Tuning a nanobody paratope around an exposed tryptophan on E_1r26

The target, E_1r26, is a small protein whose sequence resembles a thioredoxin. The site considered here poses a mixed chemical problem. Its centre is greasy: W75 and Y76 at the end of a helix, with V85 and P92 on neighbouring strands. Its surroundings are charged, with R21, E22 and E71 on the helices and K88, E91, E95 and K97 on the strands. A binder must cover the apolar centre without burying charge unpaired, and must stay compatible with the acidic rim.

Target sequence: MARPSNVKPSPHVIKSLEELREATASNRISVIVFTHPDSKRSKEIKEKLKKLAEEFPDVDIYLVDTSTNPEAREWYNITSVPTFVIEKGGEPLGEVKGPDIDKLRETLDELLARLEHHHHHH

The binder is a nanobody, numbered sequentially along the chain shown rather than by an antibody scheme. Starting sequence: QVQLQESGGGLVQAGGSLRLSCAASAAIFDDYNFGWYRQAPGKERAAAAAAPSGGTSYAADSVKGRFTISRDNAKNTVYLQMNSLKPEDTAVYYCAAFKYGPDFGYYWGQGTQVTVSS

Here is the predicted structure of the unmutated complex.
């Protein structure tokens, strides 16, 4: 039925670790994208992530600039960018390193399928 | 190998307080972030509070101002102080330890029941 989400499927810019932890504590799947927003890769990734958000409307996407968010970089032990971390209810579900959006899509498909199977227990 | 054991759950009246404890092995206590998660009846498990090993602690909006997480490094123990409890806080509370990056991993405790009566 109608889901209780008030968030449109689009990348959201995060400005602090506190904001990030609040956002990813929801029951929705969160994809946290660690990158640098002033680079061409950051701009290109943002457009690809917008399309990904449309493909997965039940997933929230958050963009974190590691140069201005050192606490978030340290919390998530980010050593290279881009890196994608997937969480649900604050629980870590997976990690994808590198700019591979197709790998991220595959990972999301696998996690969504596993969560539906586990949730229904059939 | 990290072993986590929760304690301190129980029945409490609304408005009351309760402190949960999570005893962890010394093996990797300093290297892991710790958090408290809860699963209410018919709901999925969700984070309540977290205490990173070297960073700022966090609490979910639904419990902010009421729940406080802390660490006692001398006892390898993480606490969740729960004040102004509401029936909505009724859940099984889990302690979890997690580490991101190349050695990605996590451990979960068995859970402790908290029941808040009106």
């Amino acid at each position: 039925m109608a889901r209780p989400s008030n968030v449109k499927p689009s990348p959201h810019v995060i400005k602090s670790l506190e904001e990030l932890r609040e956002a990813t504590a929801s029951n929705r799947i969160s994809v946290i994208v660690f990158t640098h927003p002033d680079s061409k890769r950051s701009k290109e990734i943002k457009e690809k992530l917008k399309k990904l958000a449309e493909e997965f409307p039940d997933v929230d996407i958050y963009l974190v600039d590691t140069s201005t968010n050192p606490e978030a970089r340290e919390w998530y032990n980010i050593t290279s960018v881009p890196t994608f971390v997937i969480e649900k209810g604050g629980e870590p579900l997976g990690e994808v390193k590198g700019p591979d959006i197709d790998k991220l899509r595959e990972t999301l498909d696998e996690l969504l399928a596993r969560l539906e199977h586990h949730h229904h227990h059939h | 190998q990290v072993q986590l054991q929760e304690s301190g759950g129980g029945l409490v009246q609304a408005g009351g307080s309760l402190r949960l404890s999570c005893a962890a092995s010394a093996a990797i206590f300093d290297d892991y972030n710790f958090g408290w998660y809860r699963q209410a009846p018919g709901k999925e498990r969700a984070a309540a509070a977290a205490a990173p090993s070297g960073g700022t602690s966090y609490a979910a909006d639904s419990v902010k101002g009421r729940f406080t997480i802390s660490r006692d490094n001398a006892k390898n123990t993480v606490y969740l102080q729960m004040n102004s409890l509401k029936p909505e806080d009724t859940a099984v509370y889990y302690c979890a330890a997690f580490k991101y990056g190349p050695d990605f991993g996590y451990y979960w405790g068995q859970g402790t029941q908290v029941t808040v009566s009106s």

In the starting model, binder residues N33, A50, P52, F98 and Y100 all lie against target W75. At the edge, binder E44 and R45 form salt bridges with target K88 and E91, and binder K64 pairs with target E18 and E22. Structures and outcomes alike are computed, the effects on binding being predicted by scoring modelled interfaces, and nothing here is measured. Each mutant is compared with the running best, which at first is the starting design.

The first mutant carries G to E at position 101, in CDR3. The glycine makes only slight contact with target Y76, N77 and E95. The predicted verdict on G101E is reduced binding, and the running best stands. The model settles on no reliable placement, so no new contacts can be read. A likely reason is that the added negative charge sits poorly near the target's own E95.

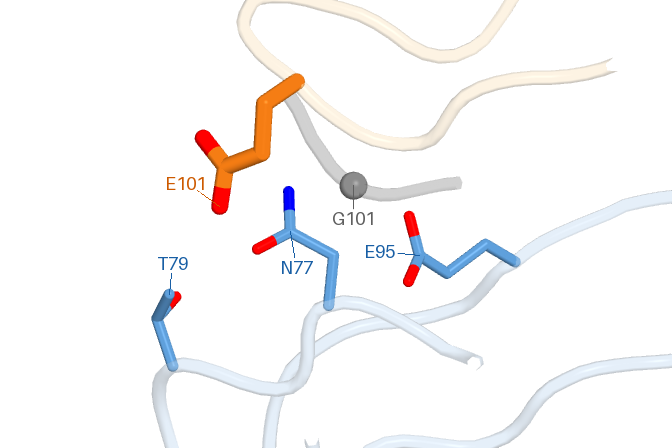
Close-up of G101E, the variant laid onto the earlier design's pose, with the old side chain in gray, the new one in orange and target residues N77, T79 and E95 in blue. These views use one predicted model apiece and draw its polar contacts as dashes; the discussion ignores those that don't recur across predictions.

The same glycine, with the same slight contacts, is next replaced by a base, G to K at position 101. The G101K substitution is predicted to reduce affinity for the target, and it is not carried forward. Again the interface is not modelled with confidence. Since opposite charges give the same result, charge alone is a poor explanation; the size of any side chain here may matter more.

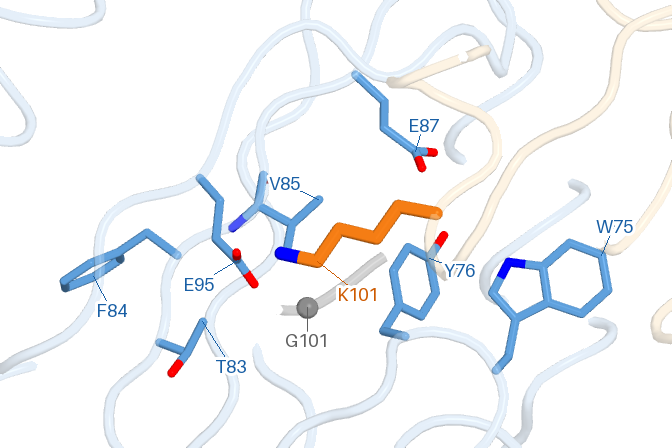
Close-up of G101K, the variant laid onto the earlier design's pose, with target residues W75, Y76, T83, F84, V85, E87 and E95.

Attention moves one residue back, to Y to Q at position 100. This CDR3 tyrosine lies against target W75, Y76, V85 and P92, hydrogen-bonds to E87, and bonds through its backbone to N77. Y100Q, applied to this binder, yields a looser binder of the target by prediction, so the running best is retained. The model gives no dependable view of the glutamine's contacts. The probable cost is the aromatic ring, which a polar amide cannot replace against so apolar a surface.

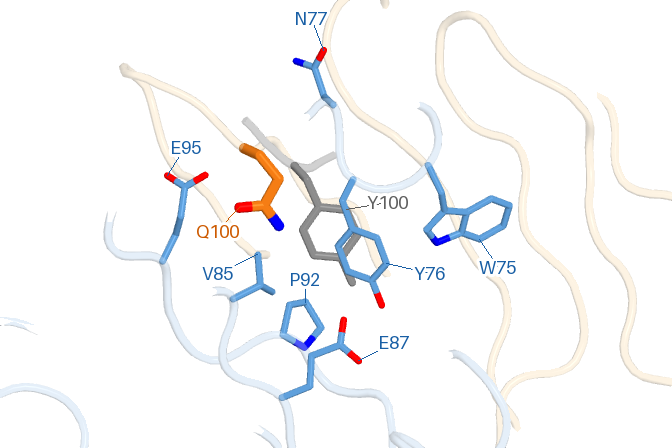
Close-up of Y100Q, with target residues W75, Y76, N77, V85, E87, P92 and E95.

The next mutant has F to Y at position 98, also in CDR3, where the phenylalanine covers target W75 and P92. For binding to the target, F98Y is predicted to be harmful, and the phenylalanine stays. The new pose is too uncertain to interpret. The replacement keeps the ring and adds only a hydroxyl, so the penalty perhaps reflects a polar group placed in an apolar contact.

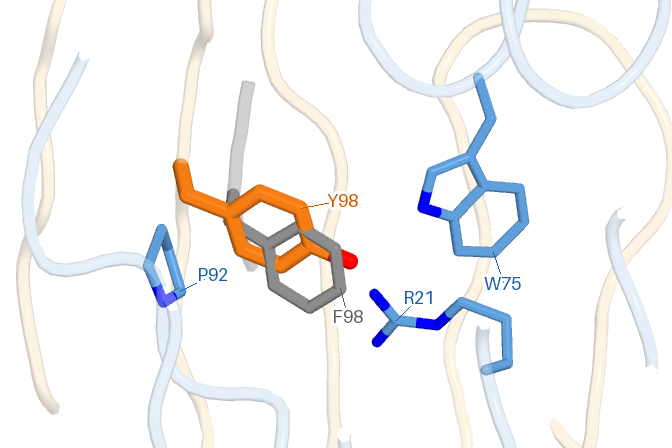
Close-up of F98Y, with target residues R21, W75 and P92.

Position 101 is then given an uncharged, greasy side chain, G to L, in place of the glycine that only grazes target Y76, N77 and E95. The predicted verdict on G101L is reduced binding, which leaves the running best as it was. No trustworthy set of contacts emerges. Acid, base and hydrocarbon now share one result, which is consistent with the inference that bulk itself is unwelcome here.

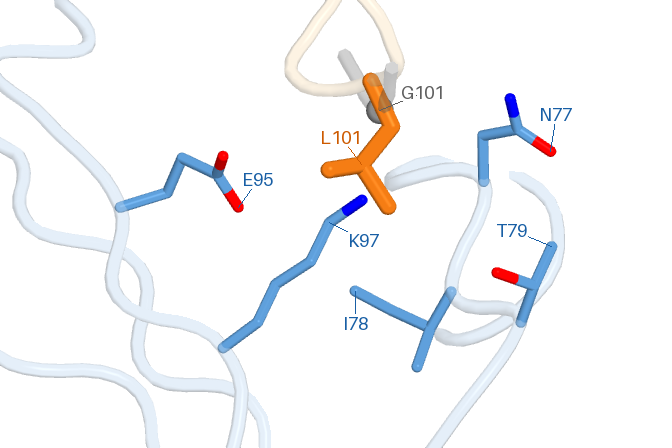
Close-up of G101L, with target residues N77, I78, T79, E95 and K97.

At position 100 the replacement is now Y to D, exchanging the ring that meets W75, Y76, V85 and P92, and the hydrogen bond to target E87, for a short acid. The Y100D substitution is predicted to reduce affinity for the target and is set aside. The modelled placement is not reliable enough to list contacts. Aspartate loses the aromatic surface and brings a negative charge towards target E87, and either could plausibly contribute.

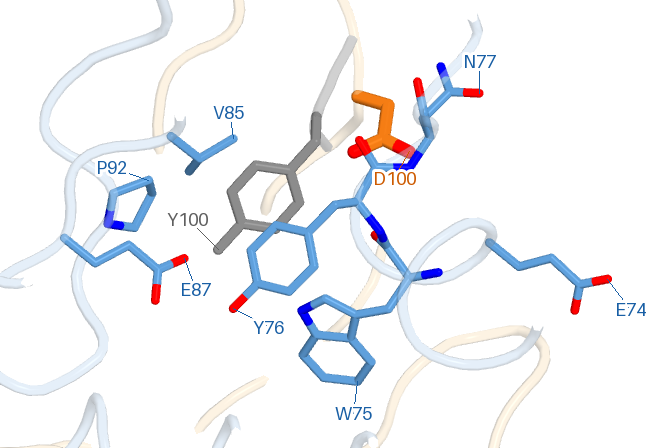
Close-up of Y100D, the variant laid onto the earlier design's pose, with target residues E74, W75, Y76, N77, V85, E87 and P92.

A smaller, neutral choice at the same position is Y to S. The tyrosine's contacts at stake are the same: the apolar group around target W75, and E87. Y100S, applied to this binder, is expected to yield a looser binder of the target, and the running best does not change. Its interface, too, is left unresolved. Serine keeps a hydroxyl but has no ring, so the shared loss among Q, D and S points to the missing aromatic surface.

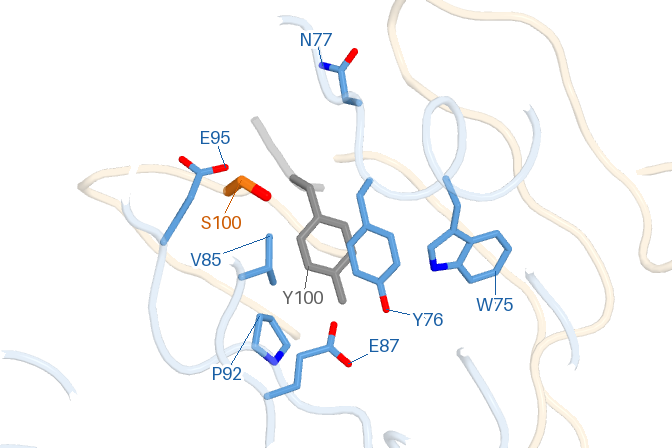
Close-up of Y100S, with target residues W75, Y76, N77, V85, E87, P92 and E95.

Position 101 returns with G to R, a long base replacing the glycine and its marginal contacts with target Y76, N77 and E95. For binding to the target, G101R is predicted to be inconsequential, and the running best is kept. Here the binder adopts a different pose, in which R101 hydrogen-bonds to the backbone of target R21 and rests on G90. The arginine may be tolerated only because the binder sits differently, so this mutant says little about room in the original pose.

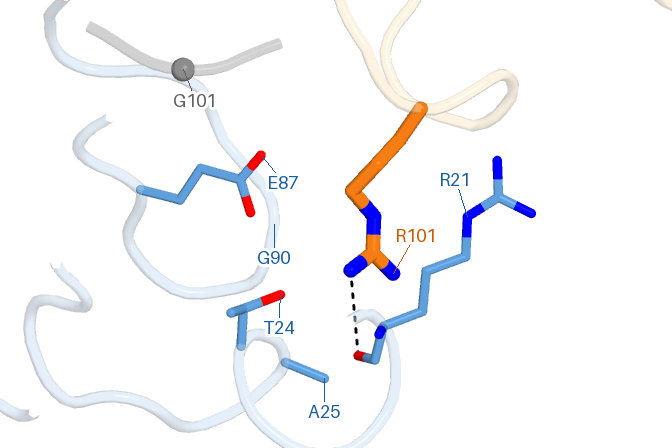
Close-up of G101R, the old binder laid onto the new pose, with target residues R21, T24, A25, E87 and G90.

Farther along CDR3, the replacement is F to D at position 104, where the phenylalanine lies against target P92. The predicted verdict on F104D is reduced binding, and phenylalanine is retained. The model offers no confident contacts for the aspartate. A small, charged group is a poor substitute for a ring against proline, and the nearby strand already carries the acids E91 and E95.

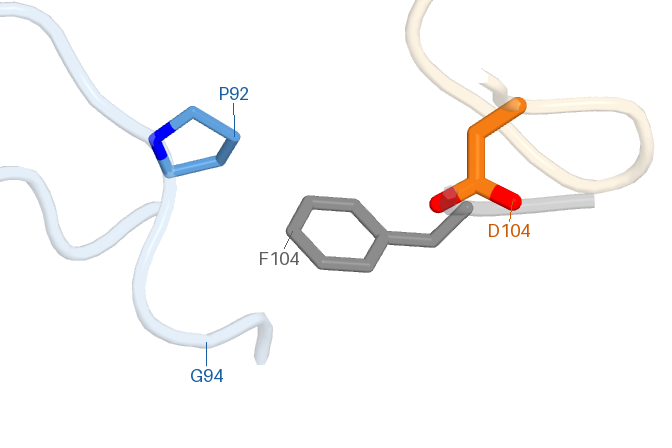
Close-up of F104D, with target residues P92 and G94.

In CDR1, the mutant has N to L at position 33, where the asparagine touches target W75. The N33L substitution is predicted to enhance affinity for the target, and this mutant becomes the running best. L33 still meets W75, while binder Y37 gains contact with E91, E44 with N27, and Y58 with W75. The likely reason is that a greasy side chain suits the tryptophan better than a polar amide does.

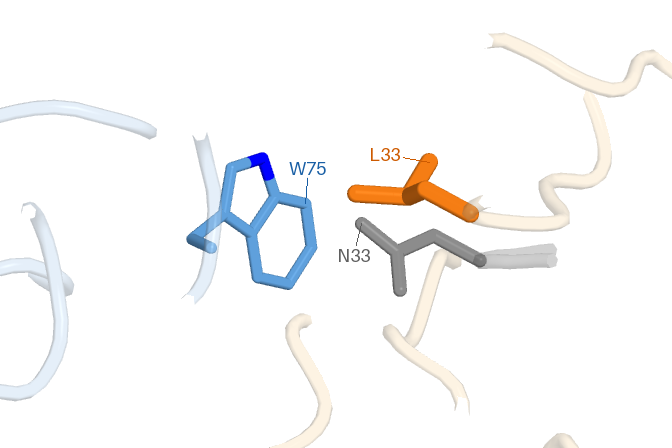
Close-up of N33L, with target residue W75.

On that background, CDR2 receives Y to W at position 58, where the tyrosine contacts target R21 and W75. Y58W, applied to this binder, is predicted to yield a tighter binder of the target, and it is carried forward together with N33L. W58 keeps both partners. Elsewhere binder A47 gains G90 and F98 gains E91, while Y37 loses G90 and E44 loses N27. The larger aromatic surface plausibly covers W75 and the arginine more fully.

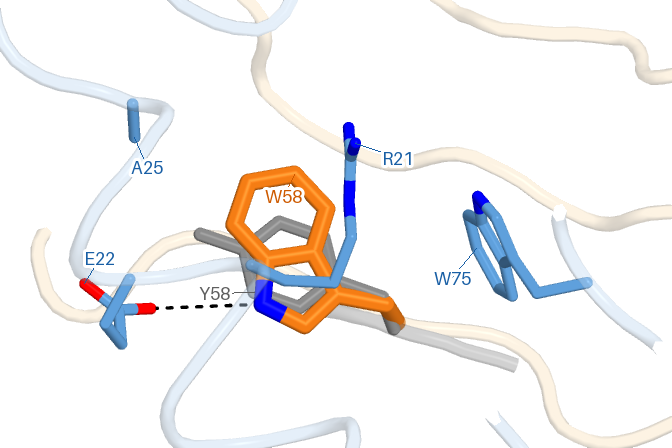
Close-up of Y58W, with target residues R21, E22, A25 and W75.

The neighbouring replacement is A to E at position 59, where the alanine only brushes target E22. For binding to the target, A59E is predicted to be inconsequential, and the running best keeps its alanine. The glutamate holds no steady contact with the target, which fits the absence of any clear effect.

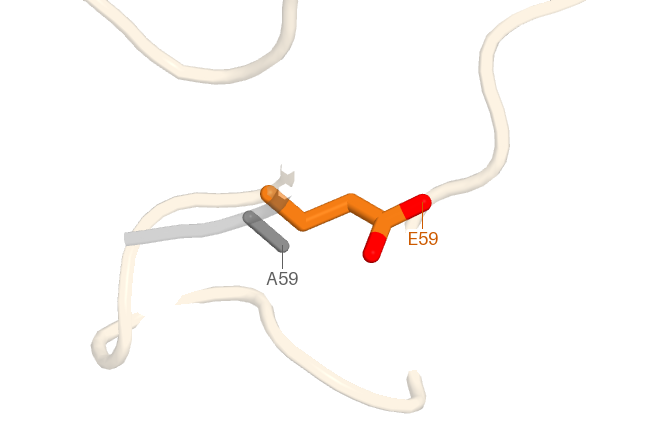
Close-up of A59E, with no target residue close enough to be drawn.

Also in CDR2 is P to T at position 52, where the proline rests on target W75. The predicted verdict on P52T is unchanged binding, so the proline stays. T52 still touches W75. Binder T56 gains W75 and a hydrogen bond to E74, and Y37 gains G90, but A47 loses G90 and F98 loses E91. These gains and losses may roughly cancel.

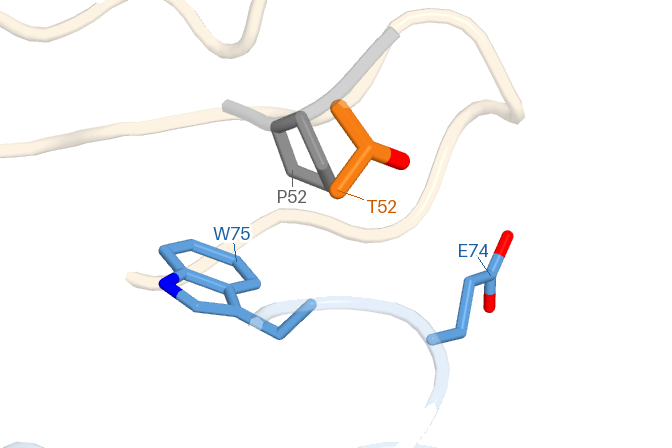
Close-up of P52T, with target residues E74 and W75.

The tyrosine at position 100 is now replaced by its closest relative, Y to F. In the running best it lies against target Y76 and P92 and hydrogen-bonds to E87. The Y100F substitution is predicted to enhance affinity for the target by a large margin, and the mutant becomes the running best. F100 loses the bond to E87 but touches V85 and E95 as well as Y76 and P92. Apparently the ring matters more than the hydroxyl, whose removal suits this largely apolar pocket.

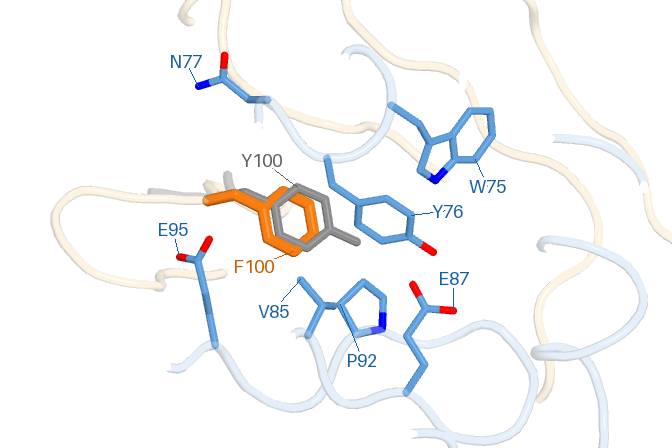
Close-up of Y100F, with target residues W75, Y76, N77, V85, E87, P92 and E95.

Position 50, in CDR2, is changed from A to F. The alanine makes a small contact with target W75. A50F, applied to this binder, is predicted to yield a much looser binder of the target, and alanine is kept. Yet F50 touches both R21 and W75, and binder Y37 gains a hydrogen bond to the backbone of G90. The listed contacts therefore do not explain the loss; crowding by the large ring is only a possibility.

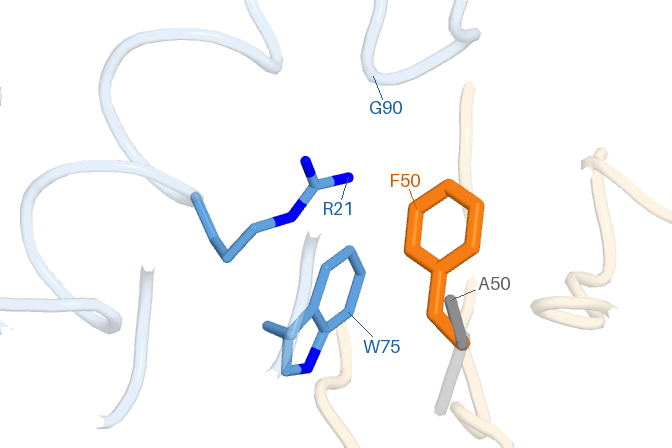
Close-up of A50F, with target residues R21, W75 and G90.

Position 98 is revisited with F to I, the phenylalanine now lying against target E91 and P92. For binding to the target, F98I is predicted to be severely harmful, and the running best is unaltered. I98 keeps P92 but loses E91. Isoleucine is greasy too, so hydrophobicity alone seems insufficient, and the flat aromatic surface is probably what is missed.

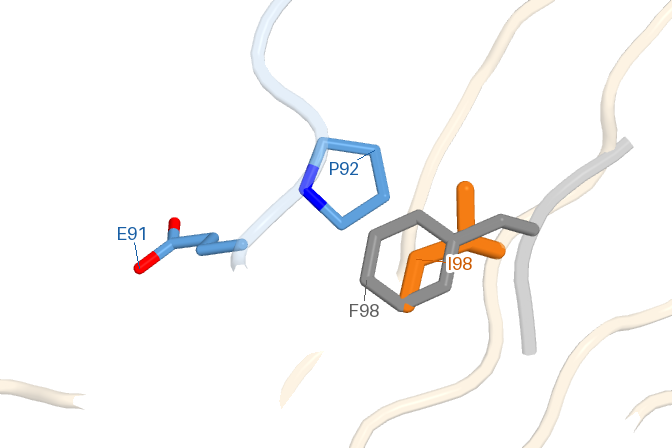
Close-up of F98I, with target residues E91 and P92.

Near the end of CDR3, the mutant has Y to T at position 106, where the tyrosine has no steady contact with the target. The predicted verdict on Y106T is reduced binding, and it is not adopted. The pose shifts: T106 reaches E91, and binder Y37, T56 and W58 make new contacts with G89, E71 and E18. However, the salt bridges from binder E44 to K88 and from R45 to E91 disappear, as does Y37's contact with E91. Losing those charge pairs is a plausible cause, although why the pose moves is unclear.

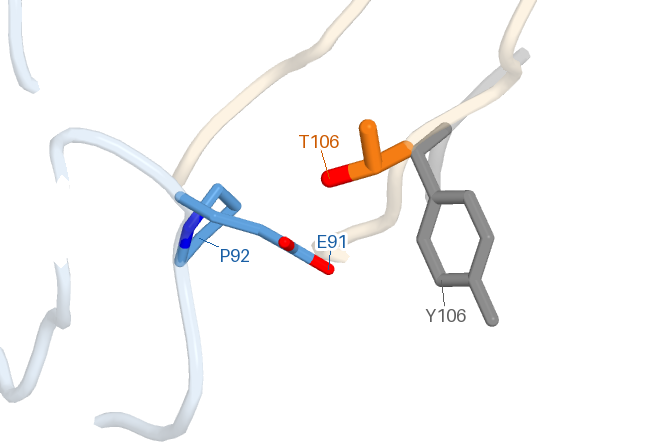
Close-up of Y106T, the old binder laid onto the new pose, with target residues E91 and P92.

The overall best is thus the design carrying N33L, Y58W and Y100F, predicted to bind far better than the start. Final sequence: QVQLQESGGGLVQAGGSLRLSCAASAAIFDDYLFGWYRQAPGKERAAAAAAPSGGTSWAADSVKGRFTISRDNAKNTVYLQMNSLKPEDTAVYYCAAFKFGPDFGYYWGQGTQVTVSS

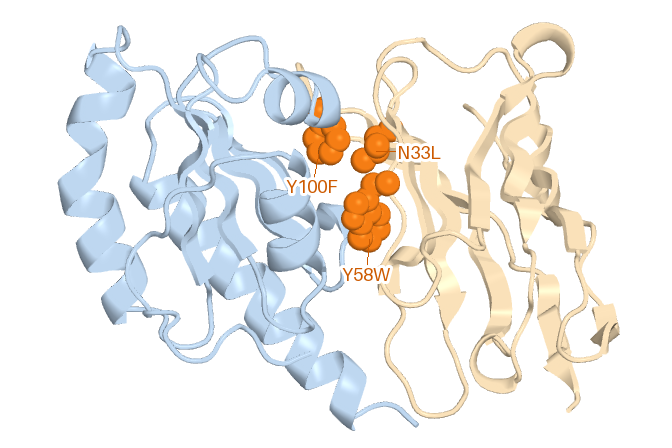
The whole final complex, with the target in pale blue, the binder in pale orange and the side chains that differ from the start as orange spheres.

Taken together, the predictions favor a binder that surrounds target W75 with apolar and aromatic side chains while keeping its charges at the rim. Position 33 favors leucine over asparagine, and position 58 tryptophan over tyrosine. Position 100 wants an aromatic ring, preferably without a hydroxyl: phenylalanine surpasses tyrosine, whereas Q, D and S all fall short. Position 98 wants phenylalanine itself, since both an added hydroxyl and the loss of the ring are penalized. Position 104 also favors phenylalanine over aspartate, the only alternative examined, and in the final model it covers P92, L93, G94 and E95.

Small residues have their place as well. Alanine at position 50 is much preferred to phenylalanine, and glycine at position 101 is the safest choice, arginine matching it only in another pose. Positions 52 and 59 tolerate the single changes made there. At the edge, binder E44 and R45 are worth keeping opposite target K88 and E91, though neither was itself replaced. What to avoid is an acid or a small polar group against the apolar centre, and bulk where the binder has only a small residue. All of this remains a computed preference, awaiting experiment.